The target is an alkaline shock protein from Caloramator, or possibly one domain of it. The site is a largely nonpolar surface on its helices, and the binder is a nanobody.

Target sequence: METEINVNEMGQVKIAPEVISLIASMAVSEVQGVSDLTAGFTGDMLEKVGVKSPGKGIKVQLGENEVLIDVYLIVEYGVVIPELAKEVQRKVKLSVETMTGINVTQVNVHIQGVNFQKEVKDDDKLKK

Starting nanobody: QVQLQESGGGLVQPGGSLRLSCAASGTKVRTSLLGWYRQAPGKERELVASILSDIIANYAESVEGRFTISRDNVKNTLYLQMNSLKPEDTAMYYCRDVFADSWGQGTQVTVSS

A model of the two together, with the target as the first chain:
Amino acid sequence: METEINVNEMGQVKIAPEVISLIASMAVSEVQGVSDLTAGFTGDMLEKVGVKSPGKGIKVQLGENEVLIDVYLIVEYGVVIPELAKEVQRKVKLSVETMTGINVTQVNVHIQGVNFQKEVKDDDKLKK
Amino acid sequence: QVQLQESGGGLVQPGGSLRLSCAASGTKVRTSLLGWYRQAPGKERELVASILSDIIANYAESVEGRFTISRDNVKNTLYLQMNSLKPEDTAMYYCRDVFADSWGQGTQVTVSS
């Protein structure tokens, strides 16, 4: 299903949610402390978010000239989750708006888990 | 603190080419959302091209197929290759680090016969 989003006053520009998901996934990958975009496909795949789901762990809901984005991610051990989430929100919004001109009204961040592979470099080892 | 410095502008004949450079410090071009903007006399500043990652670039309709945005992560520099220049491309060109909301000082491009 193709979703219409008007980008300018001269005519219709239609942007597939898969393009927005790809942009969002690239923006998330640039946030330090994000381990993976996941679990949204395994835990929240109640809807078939397009048979061509473009962004792993990204759900896009399109309006007339706006978009709501849900991001499902695994974080690295030791991150300050509220700060990481705010940075994810900021970069996703800026990237989508800059690259598409579409207004991003919400970016909801869902922390699905923690990757412990980085713990060995911190003093916070297995609970000794 | 992000600092951006453009260069490479100048006077060129229609159909000519220029390459703009934007040297960045205080940020890594590899991990940022970068863009070239321009402002023609009497007009609002407009996005010309943007790049996120080495995979995704976006262009204004008026320059698509003629301009190419790229970056050199080693030199920490953003580029705009401008080919087949038209008088309508005459403007002050600015680079911007969108995540940092930082702008360069601009470089003038003038396309005239």

Numbering is sequential along each chain and follows no antibody scheme. The nanobody's CDR2 loop lies against target residues L22, I23, M26, A27 and M99, while CDR1 meets S95, T98 and M99, and CDR3 meets R90, K91 and L94. All structures and outcomes here are computed, with no experiment behind them. Each candidate carries substitutions in the nanobody and is compared with the best design so far.

## Candidate 1: F99W

F99, in CDR3, packs against the target's K91 and L94 and hydrogen-bonds to R90 through its backbone. The F99W variant is predicted to bind more strongly and is carried forward. Tryptophan keeps those contacts, reaches the target's A27 and E30, and hydrogen-bonds to S95. Its larger ring probably bridges the helices better, and it offers an NH donor that phenylalanine lacks.

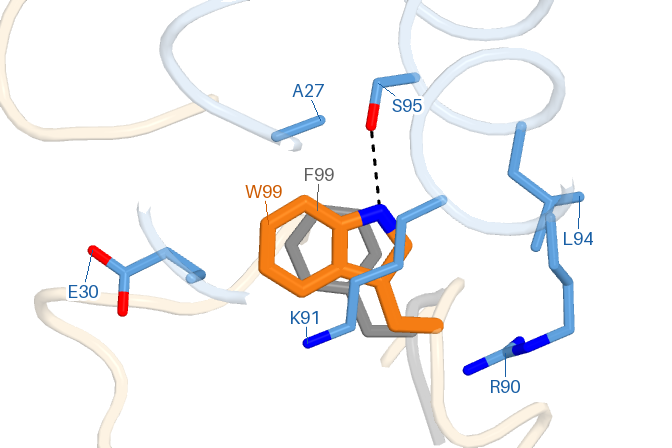
F99W near target A27, E30, R90, K91, L94 and S95, with the old binder laid onto the new pose, the old side chain gray, the new one orange and target residues blue. Dashes in these pictures mark polar contacts in a single prediction; the text goes by what most predictions agree on, which may be fewer bonds.

## Candidate 2: I55V

I55, in CDR2, rests on the target's M26. Swapping in valine is expected to leave an equally good binder, so I55 stays. V55 makes no steady contact, but the binder's I56 picks up target I23, which may offset the loss.

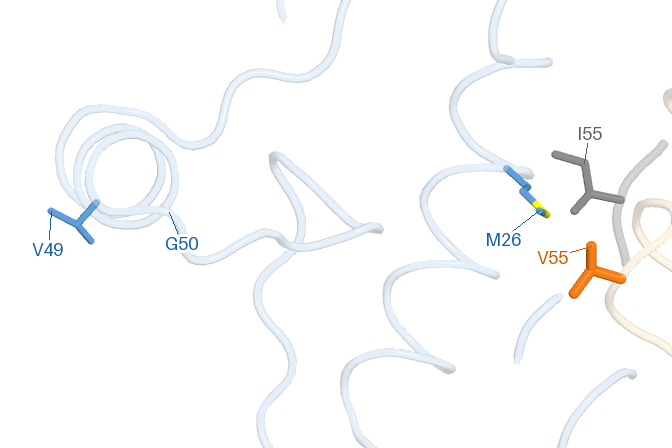
I55V with target M26, V49 and G50.

## Candidate 3: S50N

S50, in CDR2, only grazes the target's T98 and M99. S50N is predicted to weaken binding greatly and is set aside. The complex cannot be modelled reliably, so contacts offer no explanation, though a larger side chain may lack room here.

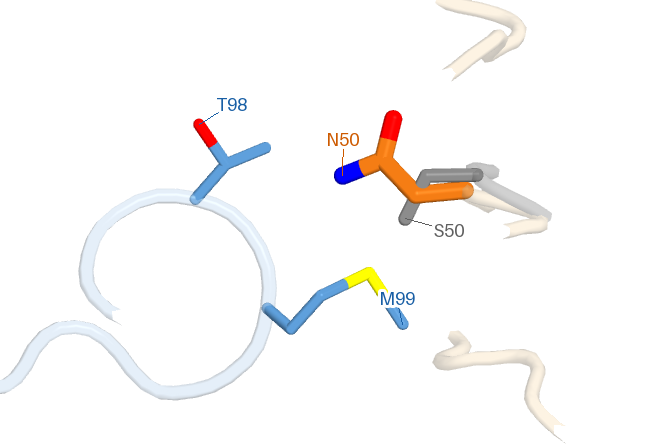
S50N with target T98 and M99.

## Candidate 4: I55T

I55T puts a polar group where isoleucine meets the target's M26. The binder's computed hold is essentially unchanged, and I55 stays. Like valine, threonine makes no steady contact. The binder's N58 gains a hydrogen bond to the backbone of target T98, while I56 loses target M99. Position 55 seems to contribute little in this pose.

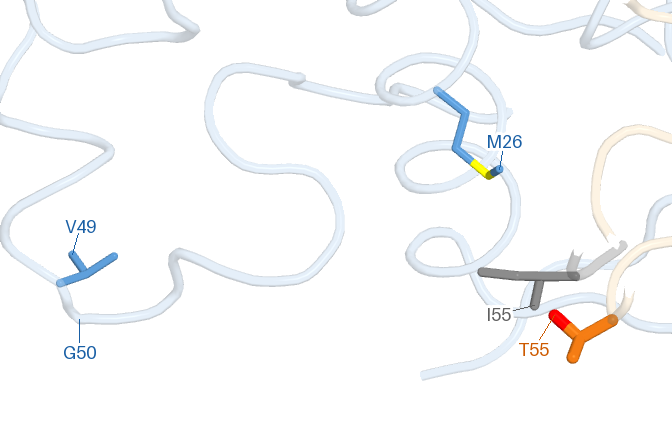
I55T with target M26, V49 and G50.

## Candidate 5: L33R

L33, in CDR1, packs against the target's S95, T98 and M99. Following L33R, the complex is predicted to be far less stable, and leucine is kept. No dependable pose emerges. A long, charged side chain probably fits poorly against this uncharged patch.

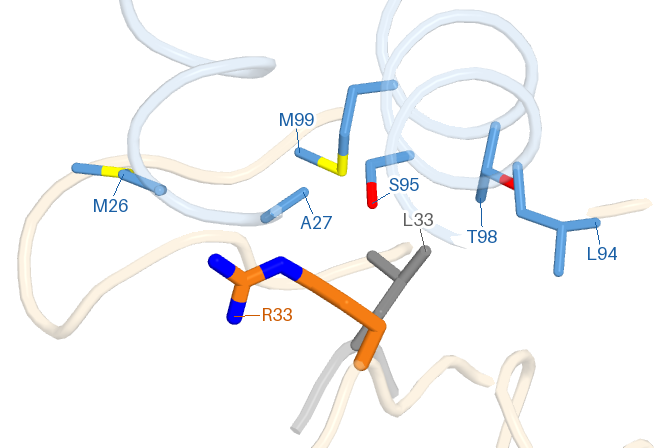
L33R laid onto the earlier design's pose, near target L94, S95, T98 and M99.

## Candidate 6: L52R/I56R

In CDR2, L52 touches the target's I23, M26 and M99, and I56 touches L22, M26 and M99. L52R/I56R sharply impairs predicted binding and is dropped. The binder's placement becomes uncertain. Burying charge among leucine, isoleucine and methionine is likely costly, although neither arginine can be blamed individually.

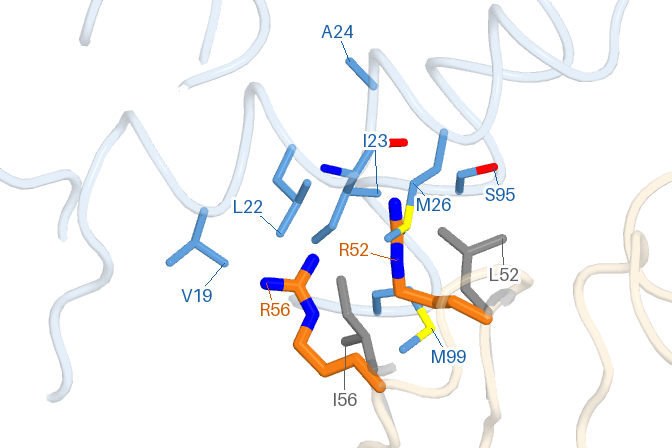
L52R/I56R laid onto the earlier design's pose, near target L22, I23, M26 and M99.

## Candidate 7: V98A

V98, in CDR3, packs against the target's L94. The V98A variant is predicted to bind much less strongly and is discarded. Alanine hardly reaches L94, and although the binder's L33 now contacts that residue, this apparently cannot replace the lost nonpolar bulk.

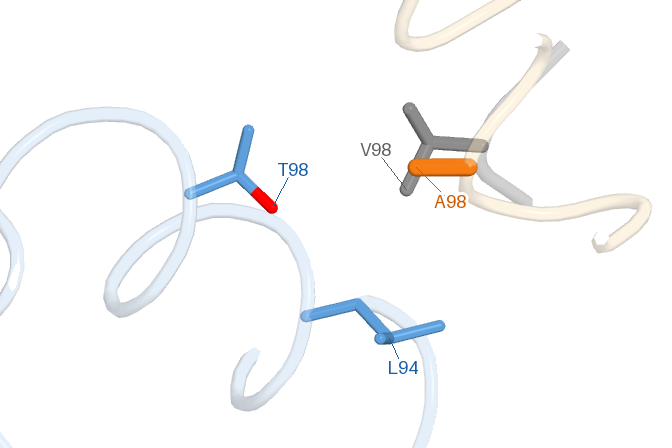
V98A with target L94 and T98.

## Candidate 8: S50T

S50T adds a methyl group to the serine that skims the target's T98 and M99. The swap is expected to leave a far weaker binder, so serine stays. T50 packs against target T98, a gain that does not explain the result. As with asparagine, the extra volume may crowd the interface.

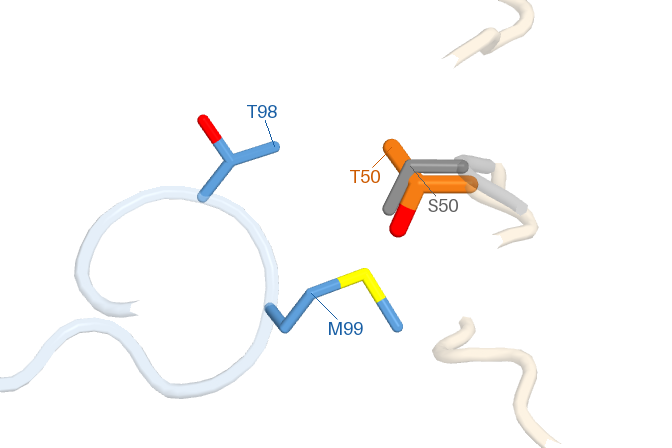
S50T with target T98 and M99.

## Candidate 9: S53G/V98I

S53, in CDR2, lies against the target's M26, and V98 against L94. S53G/V98I is predicted to strengthen binding and becomes the best design so far.

The pose shifts, and both new residues touch the target only lightly. The binder's L33 gains target L94, and I55 gains L22 and M99. Meanwhile L52 loses target I23, and I56 loses L22 and M99. The benefit may come from this reseating, but it cannot be assigned to either substitution.

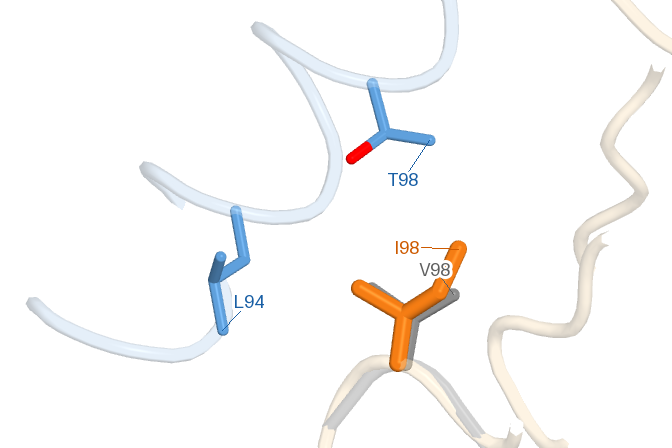
V98I with target L94 and T98.

## Candidate 10: A57G

A57, in CDR2, has only marginal contact with the target's M99. In the A57G variant, the binder's modelled hold is stronger, and the change is adopted.

Glycine itself still makes little contact. However, neighboring N58 now forms a backbone-to-backbone hydrogen bond with target M99 and also bonds to the backbone of T100. Framework residue L47 gains target T98, while L33 loses L94 and T98. Glycine's freedom may let the binder's backbone settle against the target's.

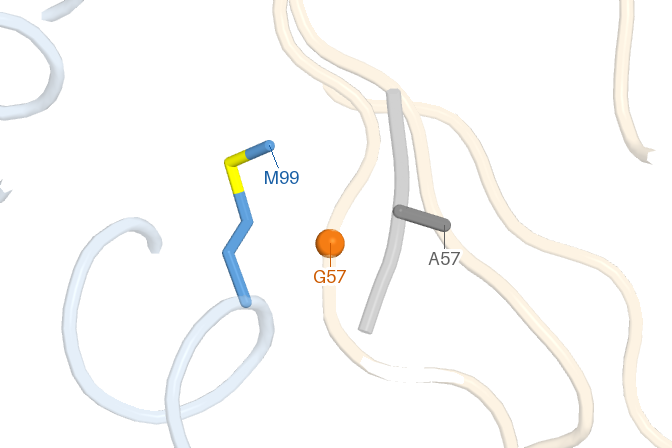
A57G with target M99.

## Candidate 11: L52I/W99S

L52 packs against the target's M26 and M99. W99 covers A27, E30 and K91 and hydrogen-bonds to R90 and S95. Following L52I/W99S, the complex is expected to be much less stable, and the pair is set aside.

I52 keeps leucine's contacts and adds target A27. S99 retains R90 and K91 and hydrogen-bonds to E30, but gives up the ring's packing on A27 and E30 and the bond to S95. Losing the ring is the likelier cause, though the substitutions are not tested separately.

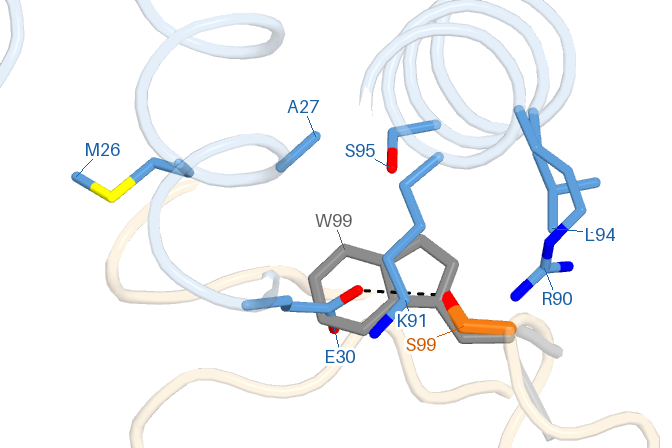
W99S with target A27, E30, R90, K91 and S95.

## Candidate 12: G57T

G57 sits just within reach of the target's M99. G57T impairs predicted binding, so glycine remains. Threonine adds little contact of its own, and the surrounding packing rearranges. The binder's L47 loses target T98 and I55 loses I23 and M26, despite gains at L33, S50 and L52. Together with the alanine comparison, this suggests that position 57 does best without a side chain.

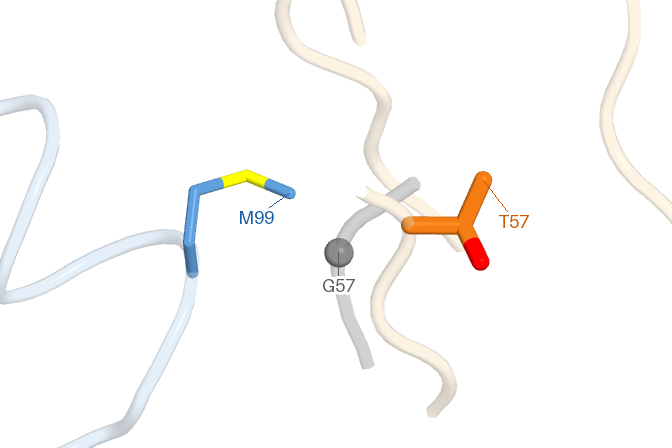
G57T with target M99.

## Candidate 13: S50F/I98L

S50 brushes the target's T98 and M99, while I98 now packs against L94. The S50F/I98L variant is predicted to bind far less strongly and is dropped. F50 presses on target T98 and M99, L98 trades L94 for T98, and the binder's L47 loses T98. Crowding at position 50 would fit the earlier results, but leaving L94 may also contribute.

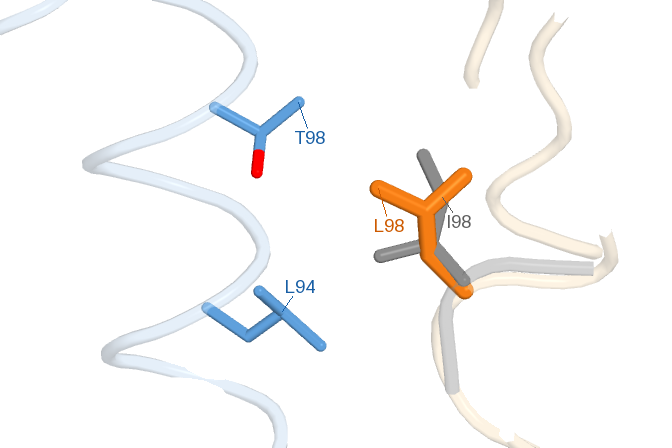
I98L with target L94 and T98.

## Candidate 14: I55L

I55 by now spans the target's L22, I23, M26 and M99. Swapping in leucine is expected to give an equally good binder, so I55 is retained. L55 keeps all but M99, and the binder's I98 loses target L94. Similar size and nonpolar character probably make leucine an adequate replacement.

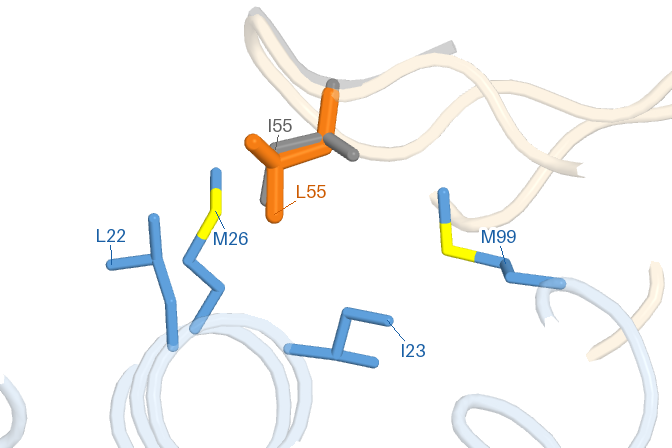
I55L with target L22, I23, M26 and M99.

## Candidate 15: D54E

D54, in CDR2, makes only glancing contact with the target's M26. D54E is predicted to leave binding about the same and is not adopted. Glutamate is just as peripheral, so a longer side chain with the same charge probably changes little.

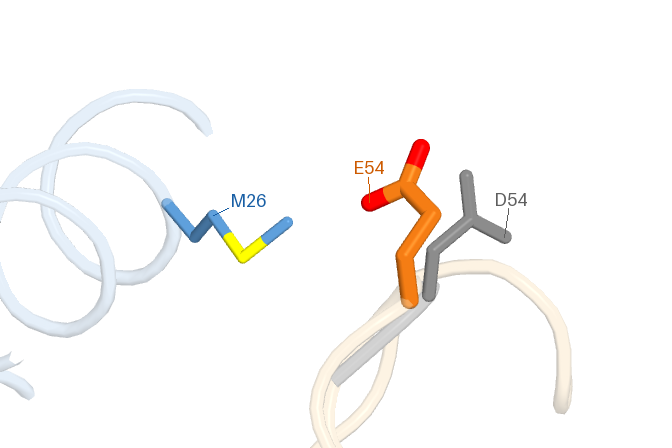
D54E with target M26.

## Candidate 16: L33I/S50N

L33 rests on the target's S95 and M99, and S50 lightly touches T98 and M99. In the L33I/S50N variant, the binder's computed hold is much weaker, and the pair is discarded.

I33 trades target S95 for T98, while N50 stays marginal. The binder's N58 loses its backbone pairing with target M99 and L47 loses T98, although T31 and N58 gain other hydrogen bonds. S50N alone was already strongly unfavorable in an earlier design, so it may account for the result without any penalty from L33I.

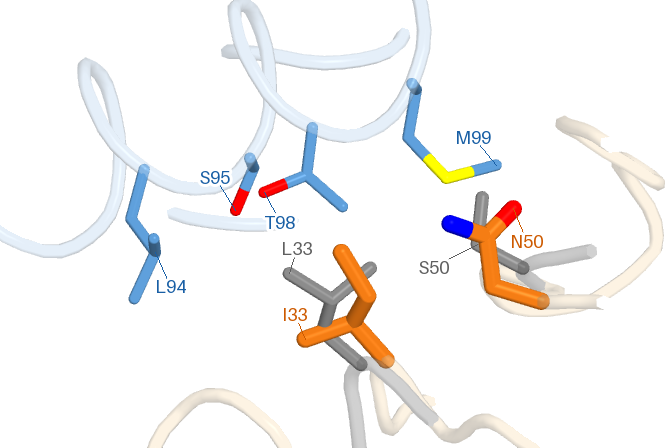
L33I/S50N with target L94, S95, T98 and M99.

## What the target asks of a binder

The best design overall is S53G/A57G/V98I/F99W, which is predicted to bind far better than the starting nanobody, with a confidently modelled interface.

Final sequence: QVQLQESGGGLVQPGGSLRLSCAASGTKVRTSLLGWYRQAPGKERELVASILGDIIGNYAESVEGRFTISRDNVKNTLYLQMNSLKPEDTAMYYCRDIWADSWGQGTQVTVSS

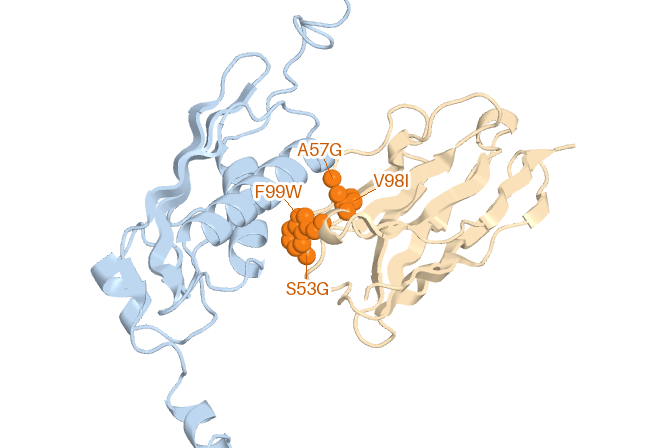
The final complex, with the target pale blue, the binder pale orange and side chains that differ from the start as orange spheres.

The predictions favor tryptophan at binder position 99, spanning target A27, E30 and K91 and hydrogen-bonding to R90 and S95. They also favor a branched nonpolar residue at position 98, against target L94. The binder's L33, L52 and I55 supply nonpolar cover around target M99, with L52 and I55 also covering M26, while L47 meets T98 and T31 meets E30. Glycine is preferred at position 57, beside the N58 hydrogen bonds to the target's backbone. G53 is supported only in combination with I98. Positions 54 and 55 tolerate the substitutions tried.

The predictions argue against anything larger than serine at position 50, arginine at 33 or at 52 and 56 together, alanine at 98 and, less certainly, a small residue at 99.